A tryptophan on a beta strand stands out among the charged side chains at this site on the DRBM domain-containing protein from Candolleomyces aberdarensis. The binder designed against it is an antibody Fv. All structures and outcomes here are predictions from a structural model, plausible but untested by experiment.

The target sequence is: MADAAGSCQRFNNAAQKVYKGSRLPKVIAWETNDVKVNLWTAEARLLLTNGDVEQKFPQKSADSKQEAKDLAASLGYQWLRKEFPGLVN

The starting Fv is: VH: EVQLVESGGGLVQPGGSLRLSCAASGFTISTNMMSWVRQAPGKGLEWVSVIYSRGSTYYADSVKGRFTISRHNSKNTLYLQMNSLRAEDTAVYYCARTHRLEWVWGQGTTVTVSS VL: DIVMTQSPSFLSASVGDRVTITCRASQGIDDNVAWYQQKPGKAPKLLIYADVILQSGVPSRFSGSGSGTEFTLTISSLQPEDFATYYCQQTYNVRSTTFGQGTKLEIK

Backbone model:
């Protein structure tokens, strides 16, 4: 998939459909550089309801926070799609 | 396991200089963002300085021009050179790995600036 | 700088009580809040980051909530070892990260 835009929403929707609230999707991001090239790194995660991290997906970096988040979320989304093909398109 | 051990604190007169060290183990400092944070007696936490993985440095206004953050990569050691020290610089100084949201702190070293 | 205003400054409670500590940011910071516990003579210990994520090894009686400008640390059933000072931290701007003034929690 070449287009990561909207992947945060797709990841959130897929996790809700698969887990129905027993696991919470979260995409975190942090600044990794002080110049405008891959300024942001993000990572998608699945949390237990108490906040414990159950699963992390690979990190992605980009020049903007939202782009980094969407790239990272796409990995979580693709994993859900692969693992639950009857539930996630 | 990640560890950070600060050293080099002590008693120094106003106007004096001191160099703090922070020995890192369990990770490579040159590929991480590293910070100094201080805590004056009975006060809260105050960020002091950061060095980015690529070597760029930034400082709080209260220390800019007087303090210099640096590192020695082969020794895996972070430094804070403190010049023109003032009484208000008296604090416990913590070294921290600040790359990512999961900050890791050392145990601190105490600097006292007093006549 | 983003000002983090923490309340209350001092809190006294009994073992088993539910305790809440509030932190308000002077601007929106999304989910960029961390919570720390600090015991006398010790370094700060990370409890919660990214608003709601529990740091590994931290008891699940600690939890975070909030969004935007208002954030809460909750201890669901206070234990004797929870006597400490608690700080919130905004991580929105790493080059000028700021901390709340602290909440001293005393156990009755």
């Amino acid at each position: 998939m070449a287009d990561a835009a909207g992947s945060c929403q797709r990841f959130n929707n897929a996790a809700q459909k698969v887990y129905k609230g027993s696991r919470l999707p979260k995409v975190i991001a942090w600044e990794t550089n002080d110049v405008k090239v891959n300024l942001w790194t993000a990572e998608a995660r699945l949390l237990l309801t108490n906040g414990d991290v159950e699963q992390k997906f690979p990190q992605k970096s980009a020049d903007s926070k939202q782009e980094a988040k969407d790239l990272a979320a796409s990995l979580g989304y693709q994993w859900l799609r692969k693992e639950f093909p009857g539930l996630v398109n | 396991e990640v560890q950070l051990v600060e050293s080099g604190g002590g008693l120094v007169q106003p106007g004096g200089s001191l160099r703090l060290s922070c020995a890192a183990s369990g990770f490579t400092i040159s590929t991480n963002m590293m910070s100094w944070v201080r805590q004056a007696p009975g006060k809260g936490l105050e960020w002091v300085s950061v060095i980015y993985s690529r070597g760029s440095t930034y400082y709080a206004d209260s220390v800019k021009g007087r303090f210099t953050i640096s590192r020695h990569n082969s020794k895996n050691t972070l430094y804070l050179q403190m010049n023109s020290l003032r009484a208000e610089d008296t604090a416990v100084y913590y070294c921290a790995r600040t790359h990512r949201l999961e900050w890791v702190w050392g145990q601190g070293t105490t600097v006292t600036v007093s006549s | 700088d983003i000002v983090m205003t923490q309340s209350p400054s001092f809190l006294s409670a009994s073992v088993g009580d539910r305790v809440t500590i509030t932190c308000r940011a002077s601007q929106g910071i999304d989910d960029n809040v961390a919570w720390y516990q600090q015991k006398p003579g010790k370094a700060p210990k990370l409890l919660i980051y990214a608003d709601v994520i529990l740091q590994s090894g931290v008891p699940s009686r600690f939890s975070g909530s909030g969004s935007g400008t208002e954030f809460t640390l909750t201890i669901s059933s206070l234990q004797p070892e929870d006597f400490a000072t608690y700080y919130c931290q905004q991580t929105y701007n790493v080059r000028s990260t700021t901390f709340g003034q602290g909440t001293k929690l005393e156990i009755k």

Numbering runs sequentially along each chain. Binder residues carry VH or VL, and all others belong to the target. Each variant is compared with the baseline, the best design so far.

What happens with VH R100Y + VL A50T? The variant scores far below the baseline. In CDR-H3, tyrosine rests against the target's tryptophan, W30, as arginine did. In CDR-L2, threonine meets I28, which alanine only grazed. These contacts do not explain the drop.

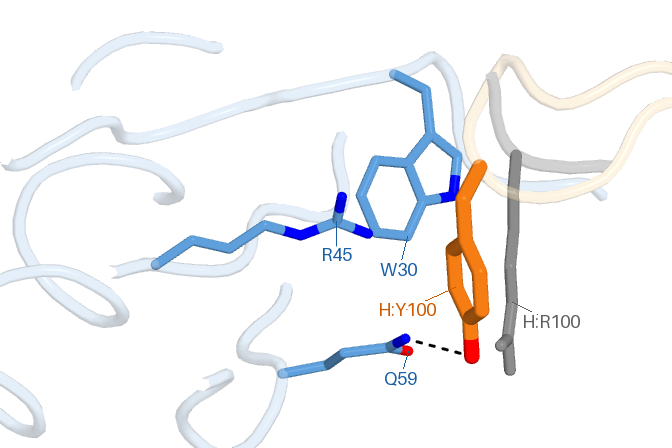
VH R100Y is shown with W30, R45 and Q59, with the old side chain gray, the new one orange and target residues blue. In every panel, a dashed line is a polar contact in that particular model; the text follows the consensus of the predictions, so the two can differ.

How does VL D30Y + VL A50Q fare? The calculation strongly disfavors it, and the Fv cannot be placed reliably. Tyrosine removes the CDR-L1 charge that paired with K65, while glutamine adds bulk near K26 and I28. Either could be responsible.

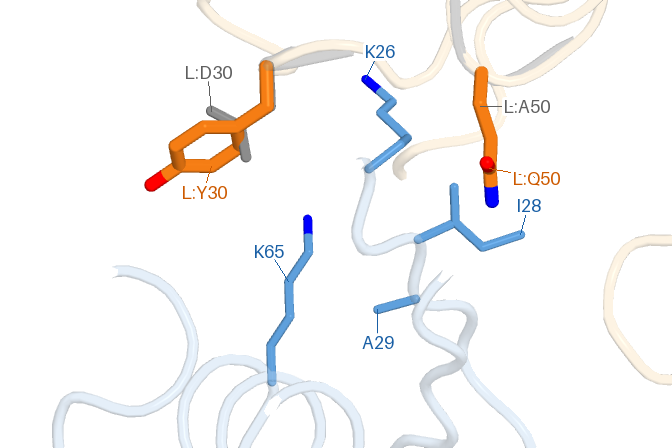
VL D30Y + VL A50Q is overlaid on the baseline pose beside K26, I28, A29 and K65.

What comes of VL Y49G + VL I53G? It scores far below the baseline, with no dependable binding geometry. Glycines strip away the framework tyrosine that hydrogen-bonded to R45 and the CDR-L2 isoleucine that covered L47, and may also loosen the backbone.

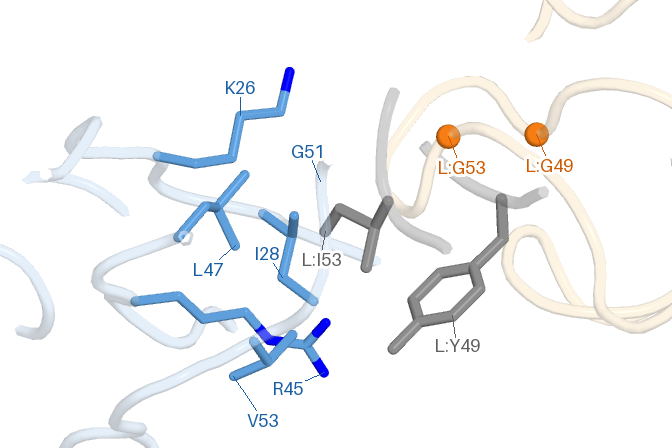
VL Y49G + VL I53G appears with K26, I28, R45, L47, G51 and V53.

Where does VH T31S + VL N32Y land? It scores above the baseline and replaces it. In CDR-L1, asparagine only brushed A29 and K65, whereas the longer tyrosine hydrogen-bonds to the A29 backbone. The CDR-H1 position makes no lasting contact before or after, so tyrosine seems the likelier contributor, though neither mutation is tested alone.

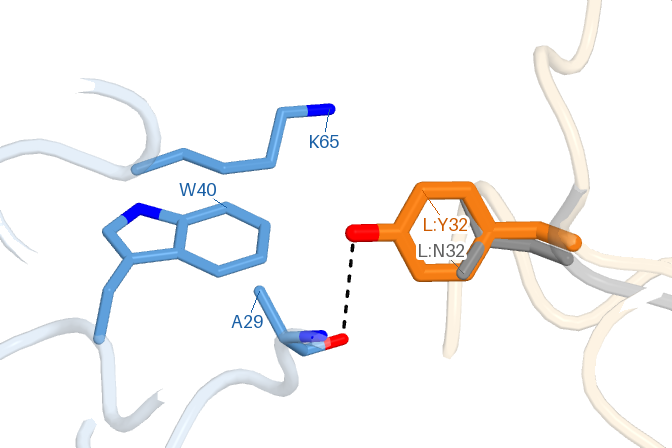
VL N32Y appears with A29, W40 and K65.

What does VH R100Y + VH L101P do? It is disfavored by the calculation. Both CDR-H3 positions still touch W30, and VH S53 gains a hydrogen bond to N33, so the contacts leave the result unexplained. Proline may restrict the loop's shape.

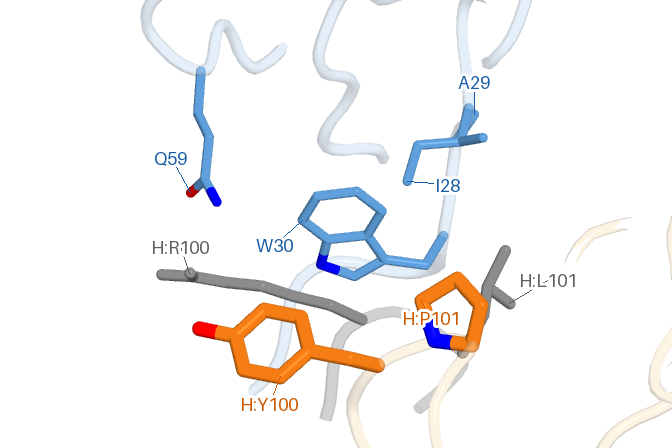
VH R100Y + VH L101P is shown beside I28, A29, W30 and Q59.

How does VH R100N + VL I53R compare? It scores far below the baseline, and its placement is uncertain. Asparagine shortens a side chain that lay against W30, and arginine puts a charge where isoleucine met L47. That charge plausibly suits the nonpolar spot poorly.

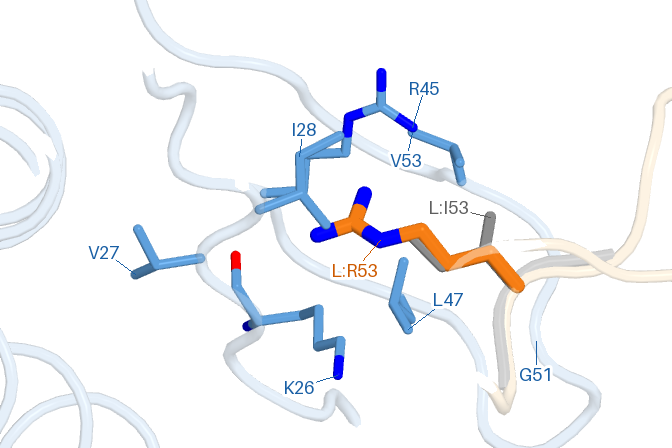
VL I53R is overlaid on the baseline pose near K26, I28, R45 and L47.

What follows from VH Y58L + VL R95Y? The calculation strongly disfavors the pair. In the baseline, VH Y58 in CDR-H2 lies against D34 and hydrogen-bonds to it, with VL R95 in CDR-L3 also touching it. Neither replacement keeps a steady contact. Other residues pick up contacts with D34 and W30, apparently too little to replace a hydroxyl and a positive charge near this acidic patch.

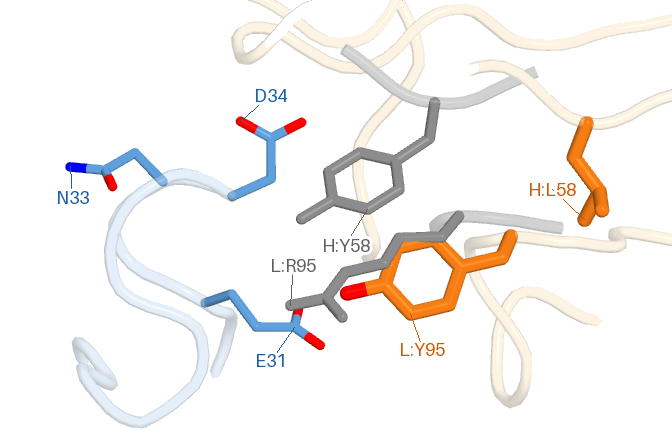
VH Y58L + VL R95Y appears with E31, N33 and D34.

What about VH S56A + VH L101G? This variant scores far below the baseline. Alanine lacks the hydroxyl that linked CDR-H2 to D34, and glycine gives up leucine's nonpolar contact with W30. Their separate costs are unknown.

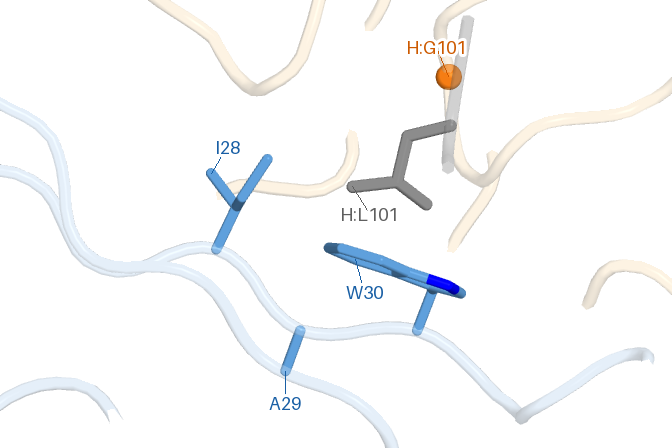
VH L101G is shown with I28, A29 and W30.

How does VH Y58R + VH L101F turn out? It is heavily disfavored by the calculation. Phenylalanine extends leucine's W30 contact to I28 and A29, but arginine loses tyrosine's hold on D34 despite its complementary charge. VH Y52 also leaves N33. Near D34, the placement of a hydrogen-bond donor may matter more than its charge.

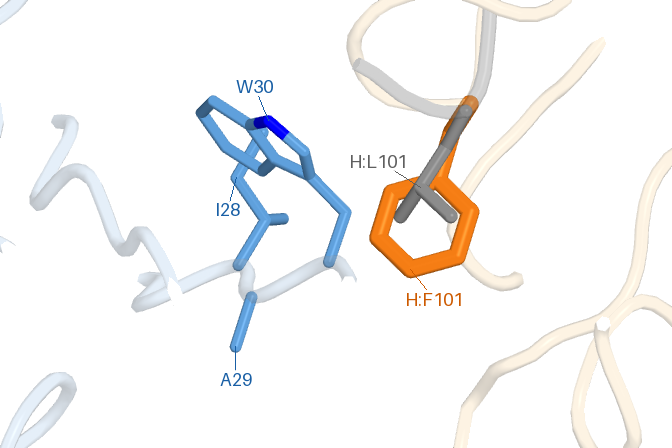
VH L101F is drawn beside I28, A29 and W30.

What is the effect of VH L101Y + VL L54T? The pair scores far below the baseline. Tyrosine spreads from W30 to I28 and A29, hydrogen-bonding to the A29 backbone. In CDR-L2, threonine keeps the backbone link to G51 and bonds to the N50 backbone, but loses leucine's contact with D52. VH Y52 again leaves N33. With so much gained, the contacts offer no clear explanation.

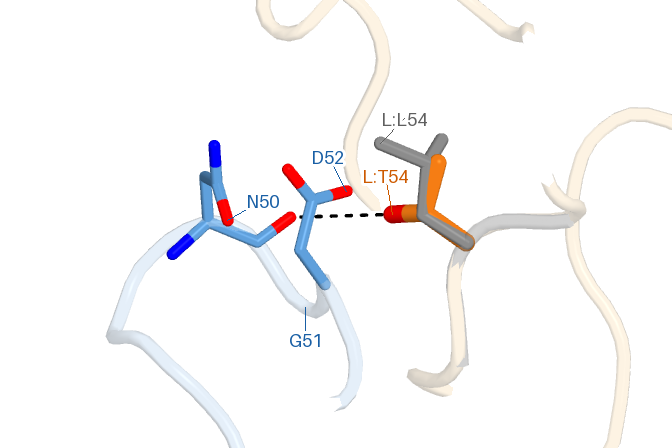
VL L54T appears with N50, G51 and D52.

What happens with VH M33K + VH R100Q? The calculation favors it, and both mutations join the baseline. In CDR-H1, methionine scarcely reached E31, while lysine donates a hydrogen bond to its backbone. Glutamine keeps arginine's contact with W30, and VL R95 regains the salt bridge to E31 seen in the starting design. Lysine plausibly suits this acidic stretch, but the gain belongs to the pair.

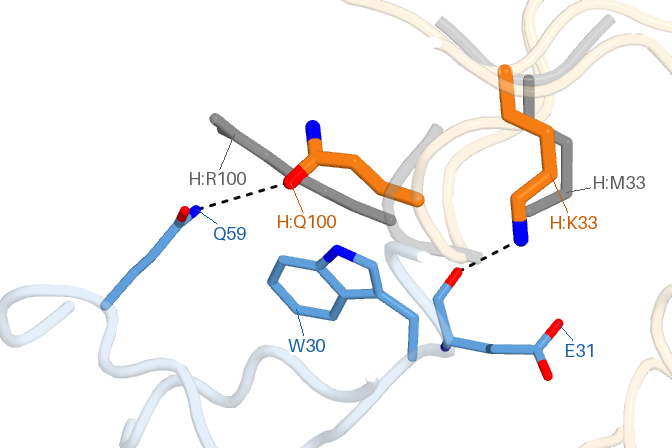
VH M33K + VH R100Q is shown with W30, E31 and Q59.

Where does VH L101I + VL D30T land? It scores far below the baseline. Isoleucine retains I28 and W30 and adds A29, but neutral threonine loses the salt bridge to K65. D34 also loses its salt bridge with VH R54 and its hydrogen bond with VH S56. These polar losses probably outweigh the added contacts.

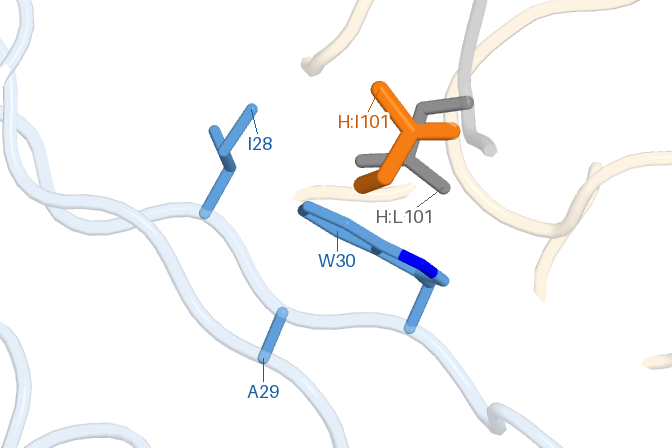
VH L101I appears beside I28, A29 and W30.

How does VL Y32W + VL L54T fare? The calculation strongly disfavors it. Tryptophan leans on A29, W40 and K65 without making tyrosine's backbone hydrogen bond, and threonine again trades D52 for the N50 backbone. VH K33 also loses its bond to E31, hinting that the fit shifts across both chains.

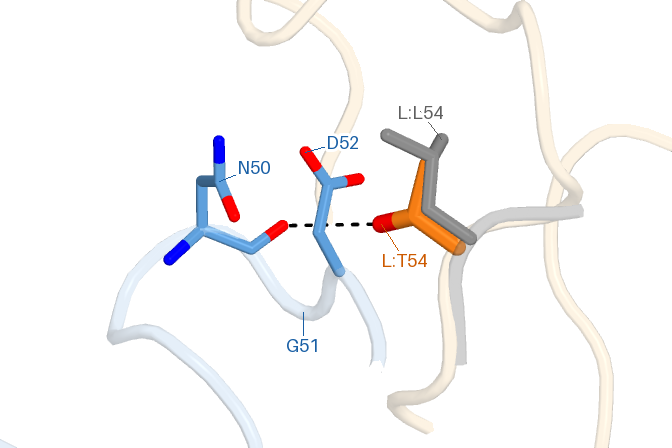
VL L54T is drawn with N50, G51 and D52.

What comes of VH E102D + VL Y49S? It scores far below the baseline. The CDR-H3 glutamate formed a salt bridge with R45, and the framework tyrosine hydrogen-bonded to the same arginine. Neither shorter replacement holds a contact. Since aspartate keeps the charge, reach appears to matter here.

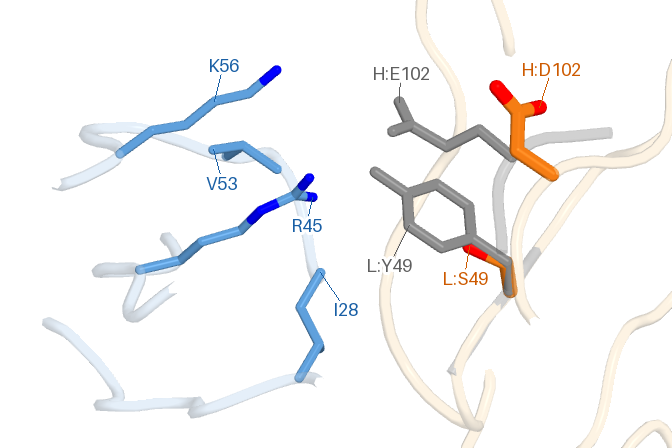
VH E102D + VL Y49S appears with I28, R45, V53 and K56.

What does VH Y58A + VL Y32F do? It is heavily disfavored by the calculation. Alanine lets go of D34, and VH S56 loses its bond there too. Phenylalanine touches W40 and K65 but has no hydroxyl for the A29 backbone. This fits a role for the tyrosine hydrogen bonds without isolating either.

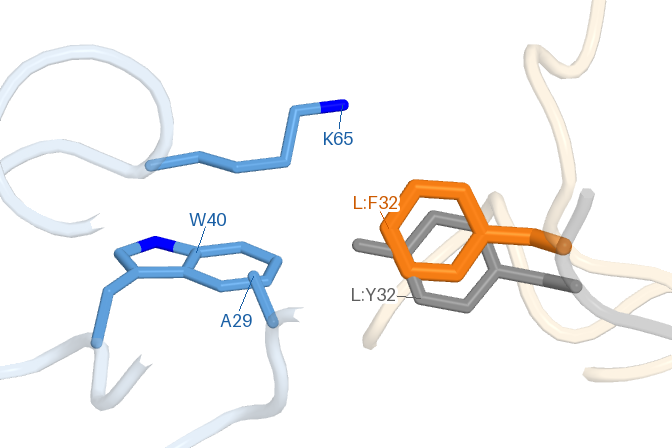
VL Y32F is shown beside A29, W40 and K65.

How does VH Y52W + VL L54I compare? It scores below the baseline. Isoleucine preserves leucine's contacts with G51 and D52. In CDR-H2, tryptophan stays against E31 and N33 but loses tyrosine's hydrogen bond to E31 and its contact with D34, making it the likelier cause. Salt bridges from VH R54 to D34 and VH E102 to R45 also disappear.

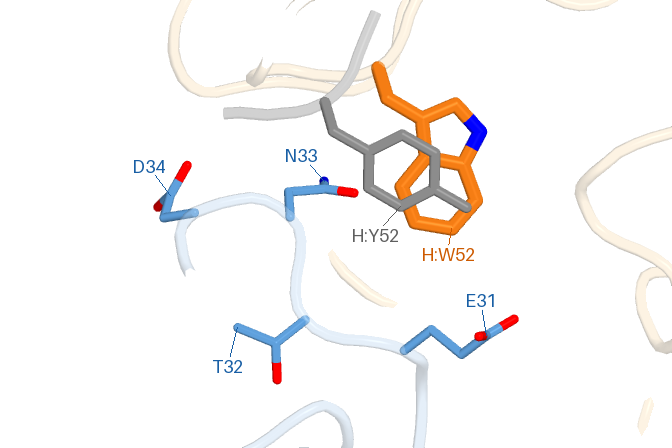
VH Y52W appears with E31, T32, N33 and D34.

What follows from VL D31Y + VL A50Y? The variant scores far below the baseline and has no trustworthy pose. One tyrosine removes the CDR-L1 charge that paired with K26, and the other may crowd K26 and I28, which alanine only skimmed.

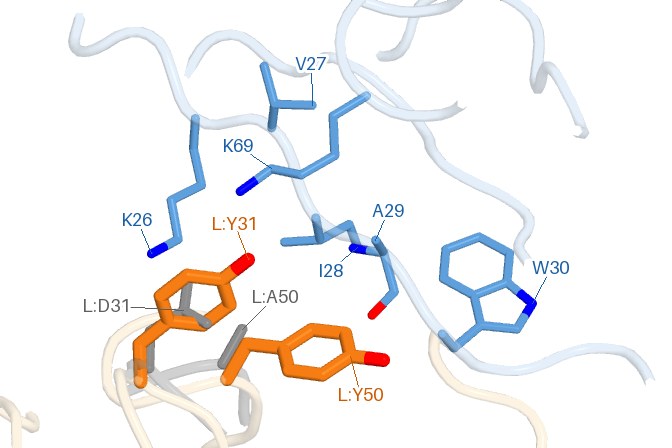
VL D31Y + VL A50Y is overlaid on the baseline pose near K26, I28, A29 and W30.

The best design overall carries VH T31S + VH M33K + VH R100Q + VL N32Y. It scores far above the starting Fv, and its interface is predicted with confidence.

Its sequence is: VH: EVQLVESGGGLVQPGGSLRLSCAASGFTISSNKMSWVRQAPGKGLEWVSVIYSRGSTYYADSVKGRFTISRHNSKNTLYLQMNSLRAEDTAVYYCARTHQLEWVWGQGTTVTVSS VL: DIVMTQSPSFLSASVGDRVTITCRASQGIDDYVAWYQQKPGKAPKLLIYADVILQSGVPSRFSGSGSGTEFTLTISSLQPEDFATYYCQQTYNVRSTTFGQGTKLEIK

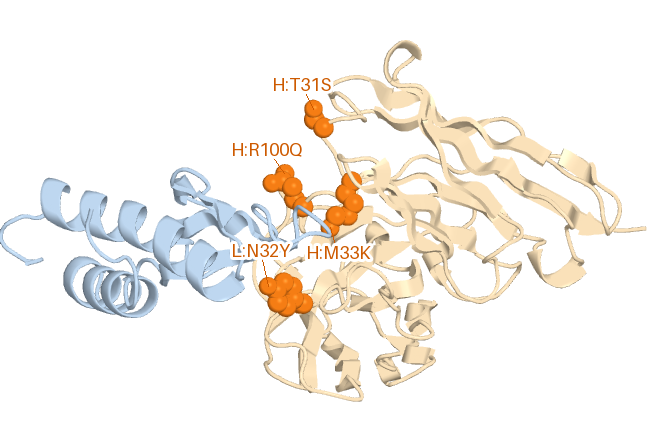
The final complex shows the target in pale blue and the binder in pale orange, with mutated side chains as orange spheres.

The predictions favor a binder that surrounds E31 and D34 with hydrogen-bond donors and positive charges: VH K33, VH Y52, VH R54, VH S56, VH Y58 and VL R95. They pair the target's basic residues with acids, VL D30 with K65, VL D31 with K26 and VH E102 with R45, where VL Y49 adds a hydrogen bond. They also favor bonds to the target's backbone, from the VL Y32 hydroxyl to A29 and from the VL L54 main chain to G51. For nonpolar surfaces, the preferred arrangement is VH L101 against I28 and W30, VH Q100 alongside W30, and VL I53 against L47.

Because every variant pairs mutations, advice on single positions is an inference. With that limit, the predictions argue against enlarging VL A50, replacing VH L101, neutralizing the CDR-L1 aspartates, shortening the partners of R45, or exchanging hydrogen-bonding tyrosines for other rings, even where the substitute touches more of the target.